Mutating an antibody Fv against a bacterial DUF2283 domain-containing protein

The starting design is an antibody Fv that sits against a bacterial DUF2283 domain-containing protein, mainly through CDR-H3 of VH and CDR-L1 of VL. All structures and outcomes described here come from computation, and none from measured binding.

Target: MNEITLTIHADEGHGWLYITNEQMVEYGLSKDDFSKFSYYDDEGVYAEEDVDASKVIDAVTNKGISIAFEEIAVEGLSPIRELKRTGS

Starting design: VH: QVQLVQSGAEVRKPGASVTVSCKTSGYNITYYPTVWVRQAPGQGLEWMGVIKADGGDTYFAQKFKGRVTLTRDTSTSTVFMELSSLRSDDTAIYYCARPLRRYLKFLKSISLGFWGQGTLVTVSS VL: DIVMTQSPLSLPVTPGEAASISCRSSQSVRVYYGTNLLDWYLQKPGQSPQLLIYLASKRHTGVPHRFSGSGSGTEFTLKISRVEAEDVGVYYCMQSFGPPTFGQGTKVEIK

Predicted starting complex, target first:
Amino acid sequence: MNEITLTIHADEGHGWLYITNEQMVEYGLSKDDFSKFSYYDDEGVYAEEDVDASKVIDAVTNKGISIAFEEIAVEGLSPIRELKRTGS
Amino acid sequence: QVQLVQSGAEVRKPGASVTVSCKTSGYNITYYPTVWVRQAPGQGLEWMGVIKADGGDTYFAQKFKGRVTLTRDTSTSTVFMELSSLRSDDTAIYYCARPLRRYLKFLKSISLGFWGQGTLVTVSS
Amino acid sequence: DIVMTQSPLSLPVTPGEAASISCRSSQSVRVYYGTNLLDWYLQKPGQSPQLLIYLASKRHTGVPHRFSGSGSGTEFTLKISRVEAEDVGVYYCMQSFGPPTFGQGTKVEIK
Repeated sequence: MNEITLTIHADEGHGWLYITNEQMVEYGLSKDDFSKFSYYDDEGVYAEEDVDASKVIDAVTNKGISIAFEEIAVEGLSPIRELKRTGS
Repeated sequence: QVQLVQSGAEVRKPGASVTVSCKTSGYNITYYPTVWVRQAPGQGLEWMGVIKADGGDTYFAQKFKGRVTLTRDTSTSTVFMELSSLRSDDTAIYYCARPLRRYLKFLKSISLGFWGQGTLVTVSS
Repeated sequence: DIVMTQSPLSLPVTPGEAASISCRSSQSVRVYYGTNLLDWYLQKPGQSPQLLIYLASKRHTGVPHRFSGSGSGTEFTLKISRVEAEDVGVYYCMQSFGPPTFGQGTKVEIK
């Protein structure tokens, strides 16, 4: 019965799945779990679609929680690419 | 604005081949797969296959394997569907369509939000 | 292949009445994160199909609120709360859990 909504952020070349700092604590994740392909801001992590997004999905579903997705897309390059990277 | 504009109606004899083009605008065809669906006269919709966004790989319904080829020309934003060894029961309207979402590996959803106008292919002796 | 079975195949309605269309899949179309890969399309006479409902319950942009979808796993329903003349056409469900397949279609017409 429990379901959360997670936001997909996309630009013309790439996509990221957003998870907040609070959600990371709830689902047992930290910034250290994400590769150098993801980005972060003060409130959460933009998990890279190929390497890191599945880590978010698995962490949530391992708690028995379903996921609904919403998408925000921009033309050209996303401002996400200017943020700091997770990992090394 | 997303648009898919298909080539005009075709008439062929059994045993021939036909190519239907789907010219796209308002998006980059390397970010979205293109799906092909057909509809015989008075019949329902039938999924034929897909050319994927990433790498341009193709997958077909078993019924069409060996007879359908999907290709694309990114410089003209055009997708092509070729159906070979035509039979009279290939008479149908052929549609190209694009999903709502750009390609994302962790999602499997193909919800076809944008459709071409359809191309009638008539196969008769 | 996943077989999609619609009921009824023909649905004559009076304008202003509610309508309900059922779609059953031969196996579950629910992925492990909970999403149901089930869409509803309307094909009006002489037109291309148009997406109405995606992921079982989400209305596509511009679709009137009288259309709603529900269900999970193997059983799904499209409801039209008050049928209007412009709603005539053939309604199809489609799954994309496996290689995509459509239901047979349900023809909705004004009686």

Residues are numbered sequentially along each chain. VH Phe106 rests against target Ile8, Glu49, Ala53, Ile57 and Phe69, a largely hydrophobic patch. Beside it, VH Leu104 meets target Ile8 and Glu49, and VH Leu107 meets target Phe69. VH Arg101 and Arg102 form salt bridges with target Glu71 and Glu49, respectively. VL Tyr32 and Tyr33 lie against the target helix bearing Ile57, while VL Lys58 hydrogen-bonds to the backbone of target Phe69. Each trial is compared with the baseline, the best design up to that point.

1. VH L104A is expected to reduce affinity greatly. Leucine reaches target Ile8 and Glu49, whereas the alanine variant cannot be placed reliably on the target. A lone methyl group is probably too small to fill the same space.

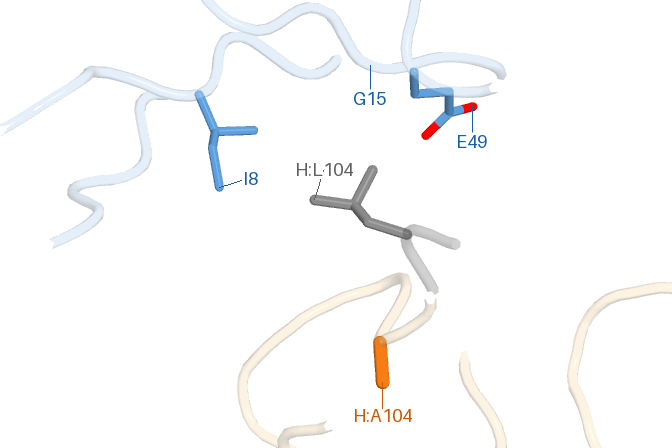
VH L104A laid onto the baseline pose near target Ile8 and Glu49, with the old side chain gray, the new one orange and target residues blue. These views use one predicted model apiece and draw its polar contacts as dashes; only those that persist from model to model count as bonds in the text.

2. VH F106L, VH L107I and VL Y32P together are expected to reduce affinity sharply. In the baseline, both VH residues touch target Phe69, and VL Tyr32 lies on target Ile57 and Thr61 while hydrogen-bonding to Asp58. No dependable pose emerges for the variant. Losing aromatic surface or constraining the loop with proline could each contribute.

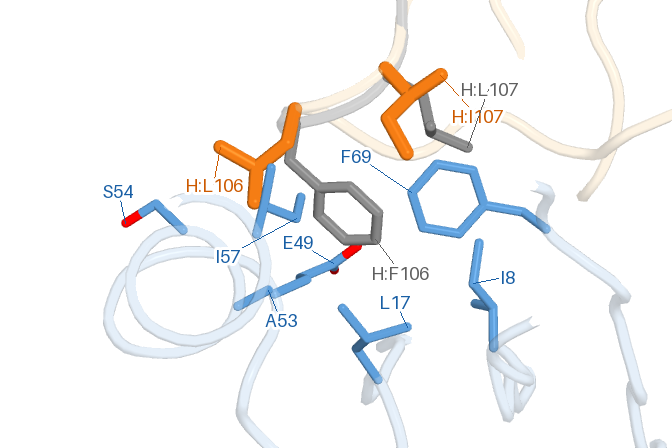
VH F106L and L107I with target Ile8, Ala53, Ile57 and Phe69.

3. With VH Y103H and F106Y, a large drop in affinity is predicted. VH Tyr103 only grazes target Glu49, while VH Phe106 occupies the hydrophobic patch, where an added hydroxyl might be costly to bury. The variant's position is uncertain, however, and neither mutation is tested alone.

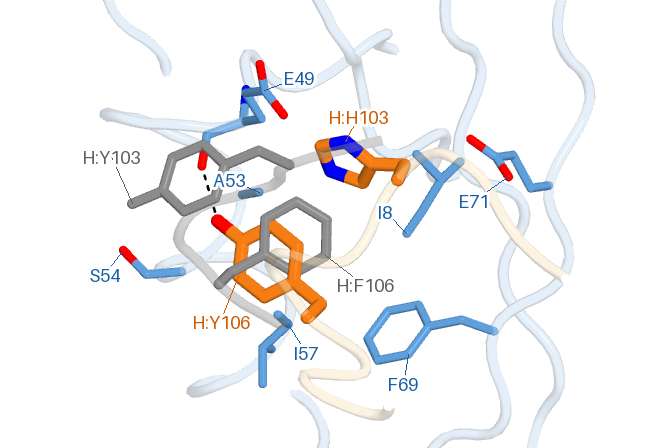
VH Y103H and F106Y with target Ile8, Glu49, Ile57 and Phe69.

4. VH R102H is expected to leave affinity about the same. Histidine keeps arginine's contact with target His14 and replaces the Glu49 salt bridge with a hydrogen bond. It also touches target Gly13 and hydrogen-bonds to the Gly15 backbone, which may compensate for the lost charge pair. The baseline retains arginine.

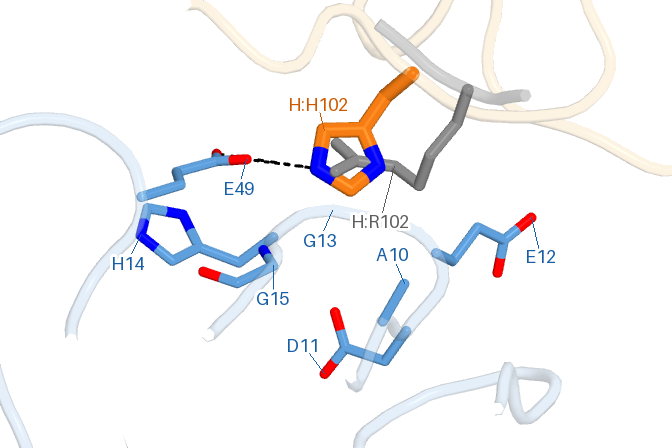
VH R102H with target Gly13, His14, Gly15 and Glu49.

5. VL G34N is expected to reduce affinity severely. Glycine makes only a glancing contact with target Ser66, yet the variant has no reliable pose. That contact does not explain the result, though the loop may need glycine's small size or backbone freedom.

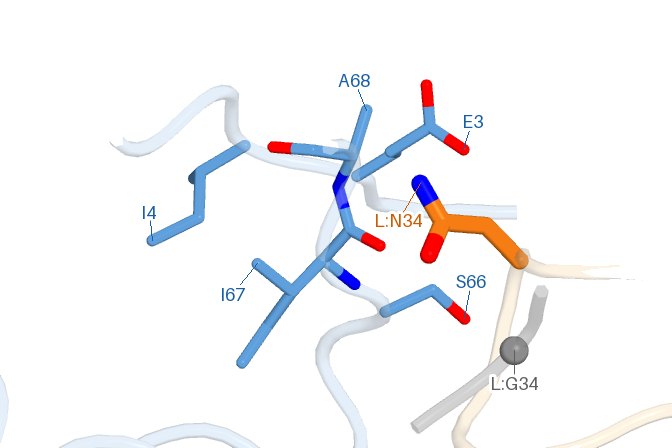
VL G34N laid onto the baseline pose near target Ser66, Ile67 and Ala68.

6. For VH L104K, the prediction is reduced affinity. Lysine still touches target Ile8 and turns leucine's packing against Glu49 into a salt bridge. The new charge pair may not repay the cost of drawing lysine out of water.

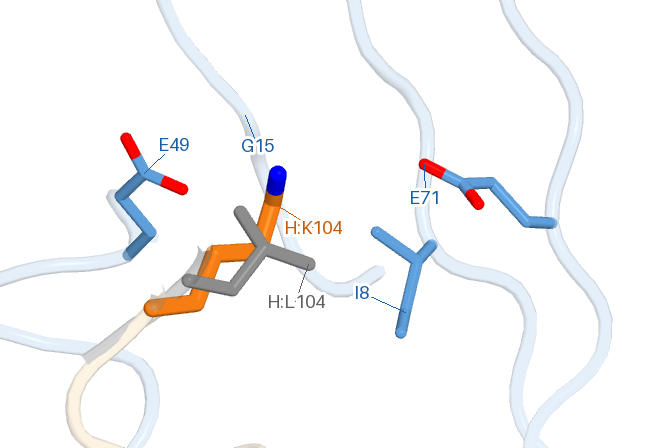
VH L104K with target Ile8, Glu49 and Glu71.

7. Combining VH R101E with VL Y32D is expected to reduce affinity greatly. The arginine pairs with target Glu71 and the tyrosine hydrogen-bonds to target Asp58, so both mutations would bring like charges together. Repulsion is a plausible cause, but the variant's pose is unresolved and the effects cannot be separated.

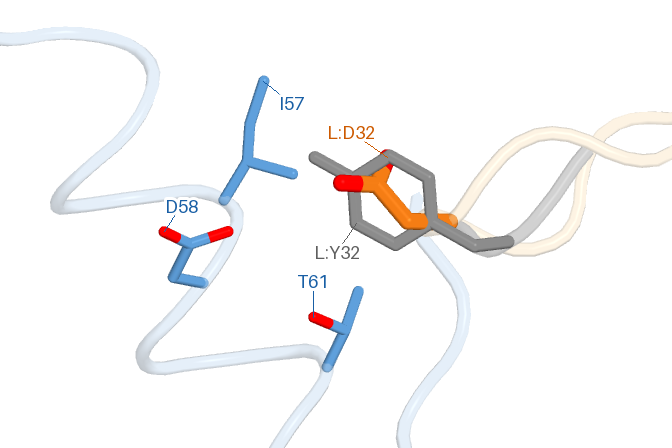
VL Y32D with target Ile57, Asp58 and Thr61.

8. VH L107I lowers predicted affinity. Isoleucine keeps the contact with target Phe69 and also reaches Ile8, but VL Lys58 loses its hydrogen bond to the target Phe69 backbone. Branching closer to the main chain may shift the fit enough to disturb that bond.

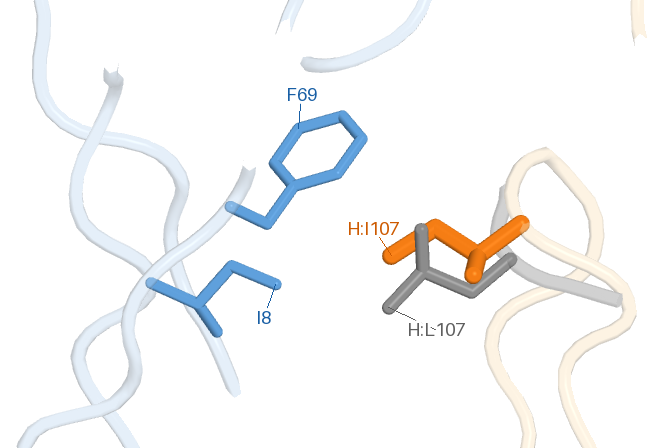
VH L107I with target Ile8 and Phe69.

9. VL K58N is expected to reduce affinity. Lysine donates a hydrogen bond to the backbone of target Phe69, whereas asparagine merely brushes Phe69 and Glu70. The amide can donate such bonds too, but it appears too short here.

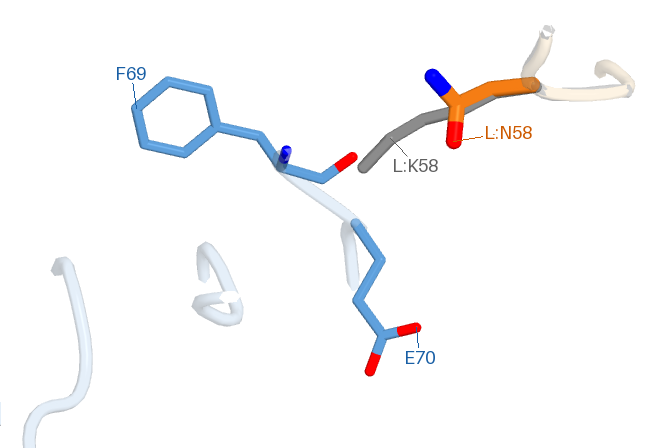
VL K58N near target Phe69 and Glu70, with the old binder laid onto the new pose.

10. VH L104Y is expected to enhance affinity. Tyrosine preserves leucine's packing with target Ile8 and Glu49, and adds both packing and a hydrogen bond with Glu71. Set beside alanine and lysine, this suggests a preference for a large, uncharged side chain with a polar tip. The mutation joins the baseline.

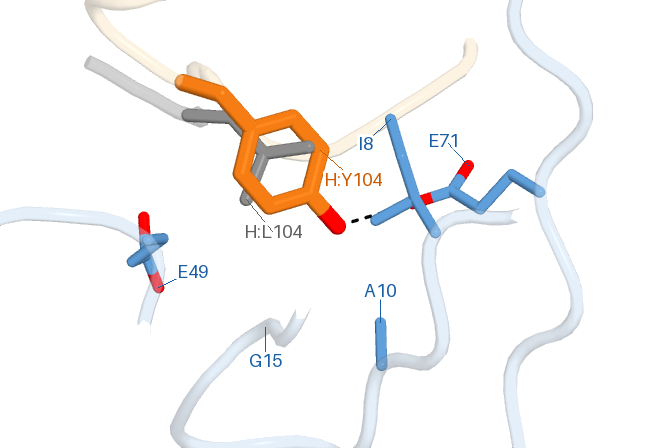
VH L104Y with target Ile8, Glu49 and Glu71.

11. VH R102S with VL Y32L brings a steep fall in predicted affinity. Serine is unlikely to reproduce arginine's contacts with target His14 and Glu49, and leucine offers target Ile57 and Thr61 less surface than tyrosine. With no trustworthy pose for the variant, either explanation remains tentative.

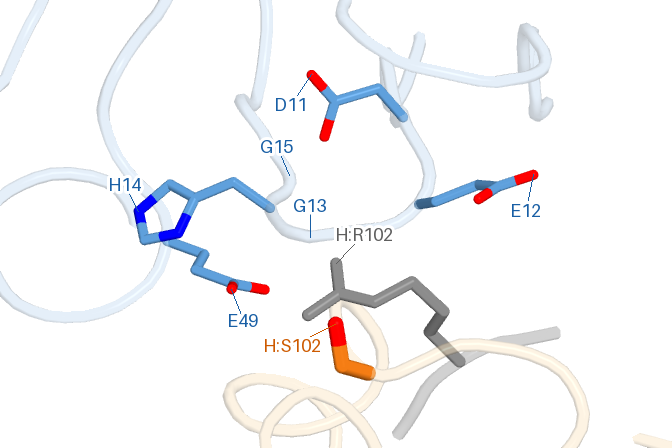
VH R102S with target His14 and Glu49.

12. The pair VH Y103W and F106N is expected to reduce affinity greatly. Tryptophan enlarges a residue that scarcely reaches target Glu49, and asparagine replaces the ring lying on target Ile8, Ile57 and Phe69. The complex cannot be modelled with confidence. A polar amide probably suits that patch poorly, although tryptophan may share the blame.

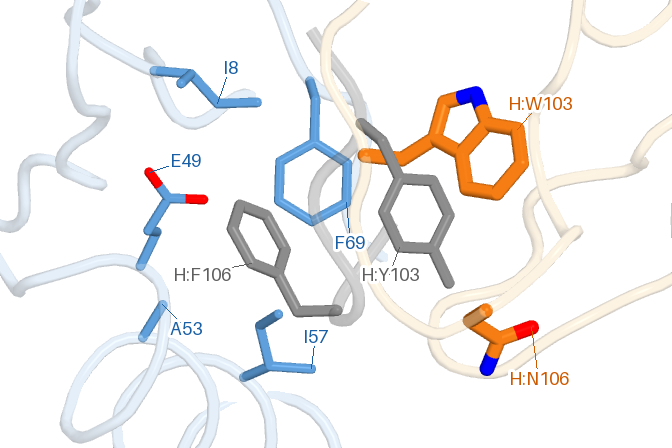
VH Y103W and F106N laid onto the baseline pose near target Ile8, Glu49, Ile57 and Phe69.

13. VH R102N is expected to reduce affinity sharply. Asparagine gives up target His14 and the Glu49 salt bridge, instead touching Ile8 and hydrogen-bonding to Glu71. Meanwhile VH Tyr104 loses its packing with target Ile8 and Glu49 and its hydrogen bond to Glu71. The asparagine seems to compete for the tyrosine's partners.

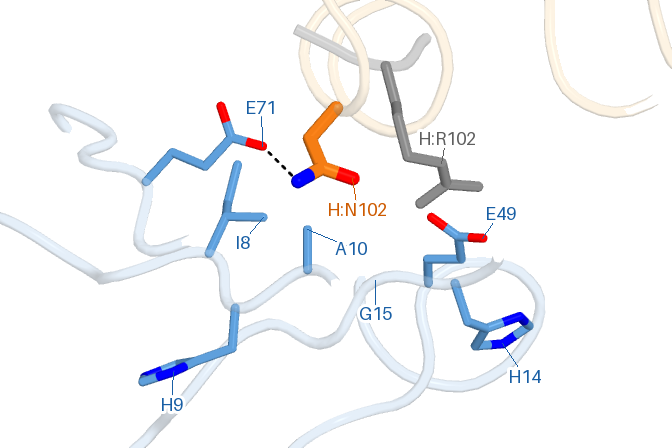
VH R102N with target Ile8, His14, Glu49 and Glu71.

14. With VH R102K, affinity is expected to fall. Lysine preserves the salt bridge to target Glu49 but loses the contact with His14. Charge alone therefore seems insufficient, and the flat groups of arginine and histidine may fit this surface better.

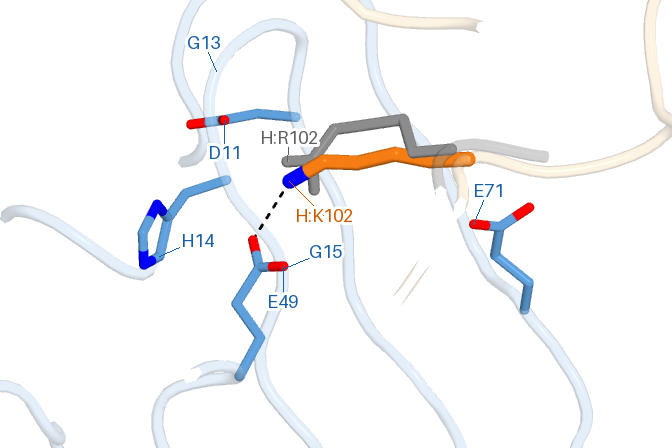
VH R102K with target His14 and Glu49.

15. VH R102N and Y104R together are expected to reduce affinity severely. They replace the arginine paired with target Glu49 and the tyrosine spanning target Ile8, Glu49 and Glu71, and no convincing pose results. Since R102N is already very damaging alone, the part played by Y104R is unknown.

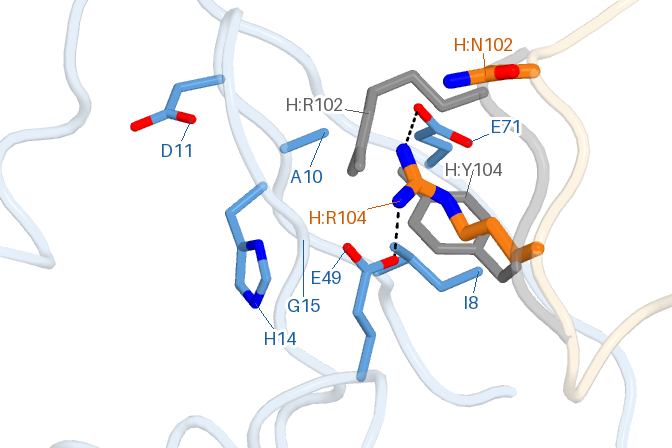
VH R102N and Y104R with target Ile8, His14, Glu49 and Glu71.

16. VH R102K plus VL R30Q reduces predicted affinity. Lysine here leaves target His14 and Glu49 for Ala10 and the Asp11 backbone, and glutamine loses arginine's faint contacts with target Met1 and Ser66. VL Tyr33 also shifts from target Ile57 and Ile67 to Gly64, breaking its backbone hydrogen bond. A new salt bridge between VL Lys58 and target Glu3 apparently does not offset these losses.

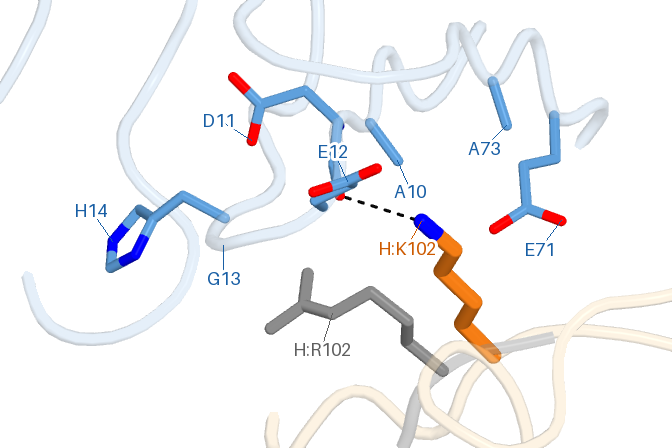
VH R102K with target Ala10, Asp11 and His14.

17. VH R101M with VL Y33L is expected to enhance affinity greatly. In the current baseline VH Arg101 simply rests against target Glu71, and methionine does likewise. Leucine trades tyrosine's contacts with target Ile57, Ile67 and Phe69, including the Ile67 backbone bond, for Met1, Thr61 and Gly64. Elsewhere, VH Tyr31 gains target Glu75 and Gly76, VH Arg102 moves from target His14 and Glu49 to Ala10, and VL Tyr32 leaves target Thr61. The gain may reflect this broad resettling and cannot be assigned to either mutation. Both are carried forward.

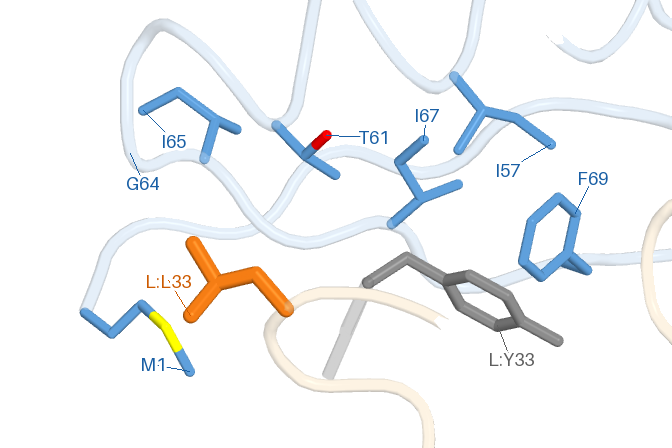
VL Y33L with target Met1, Ile57, Thr61, Gly64 and Ile67.

18. VH A53S, VH R102H and VL H60A together are expected to enhance affinity. Neither VH position 53 nor VL position 60 holds a lasting contact with the target, before or after. VH His102 keeps arginine's packing with target Ala10 and its main-chain bond to Glu71, but drops the bonds to the Asp11 and Val74 backbones. VL Tyr32 gains target Phe69, and VL Leu33 exchanges target Thr61 for Ser66 and a backbone bond with Ile67, while VH Tyr31 releases target Glu75 and Gly76. Better seating of CDR-L1 may explain the gain, though no mutation is isolated. All three enter the baseline.

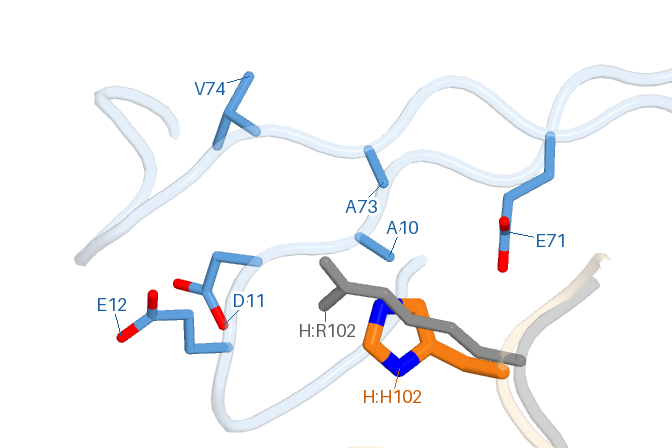
VH R102H with target Ala10, Asp11, Glu71 and Val74.

The best design overall is that of trial 18, which carries VH A53S, R101M, R102H and L104Y with VL Y33L and H60A. Its interface is modelled with confidence, and its predicted affinity is far above that of the start.

Final design: VH: QVQLVQSGAEVRKPGASVTVSCKTSGYNITYYPTVWVRQAPGQGLEWMGVIKSDGGDTYFAQKFKGRVTLTRDTSTSTVFMELSSLRSDDTAIYYCARPLMHYYKFLKSISLGFWGQGTLVTVSS VL: DIVMTQSPLSLPVTPGEAASISCRSSQSVRVYLGTNLLDWYLQKPGQSPQLLIYLASKRATGVPHRFSGSGSGTEFTLKISRVEAEDVGVYYCMQSFGPPTFGQGTKVEIK

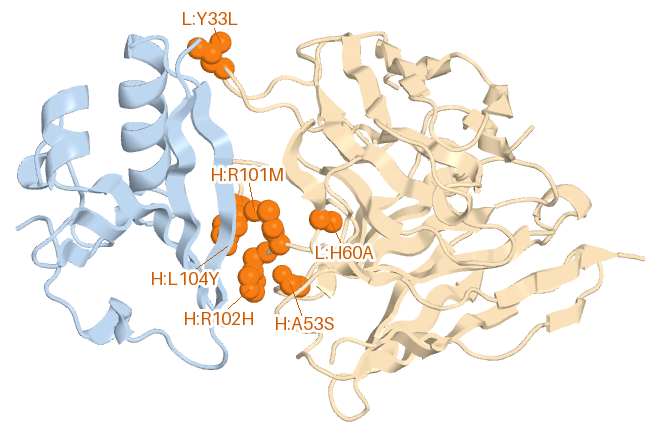
The whole final complex, with the target pale blue, the binder pale orange and side chains that differ from the start as orange spheres.

The predictions favor a hydrophobic CDR-H3 core against target Ile8, Ala53, Ile57 and Phe69, supplied by VH Phe106 and Leu107. Next to it, VH position 104 does best with tyrosine, which both packs and hydrogen-bonds to target Glu71. VH position 102 favors histidine or arginine over lysine or asparagine, and VH Met101 and VL Leu33 are favored as a pair. On the VL side, the preferred model places Tyr32 on target Ile57 and Phe69, bonds Leu33 and Thr35 to the target Ile67 backbone, and keeps the long Lys58 against target Phe69.

The predictions disfavor alanine or lysine at VH 104, isoleucine at VH 107, and asparagine at VL 34 or 58. Every variant replacing VH Phe106 or VL Tyr32 also fares poorly, though always alongside other mutations. Added acidic residues look risky near the target's own, yet salt bridges to the target appear dispensable, since the best modelled interface rests on packing and hydrogen bonds.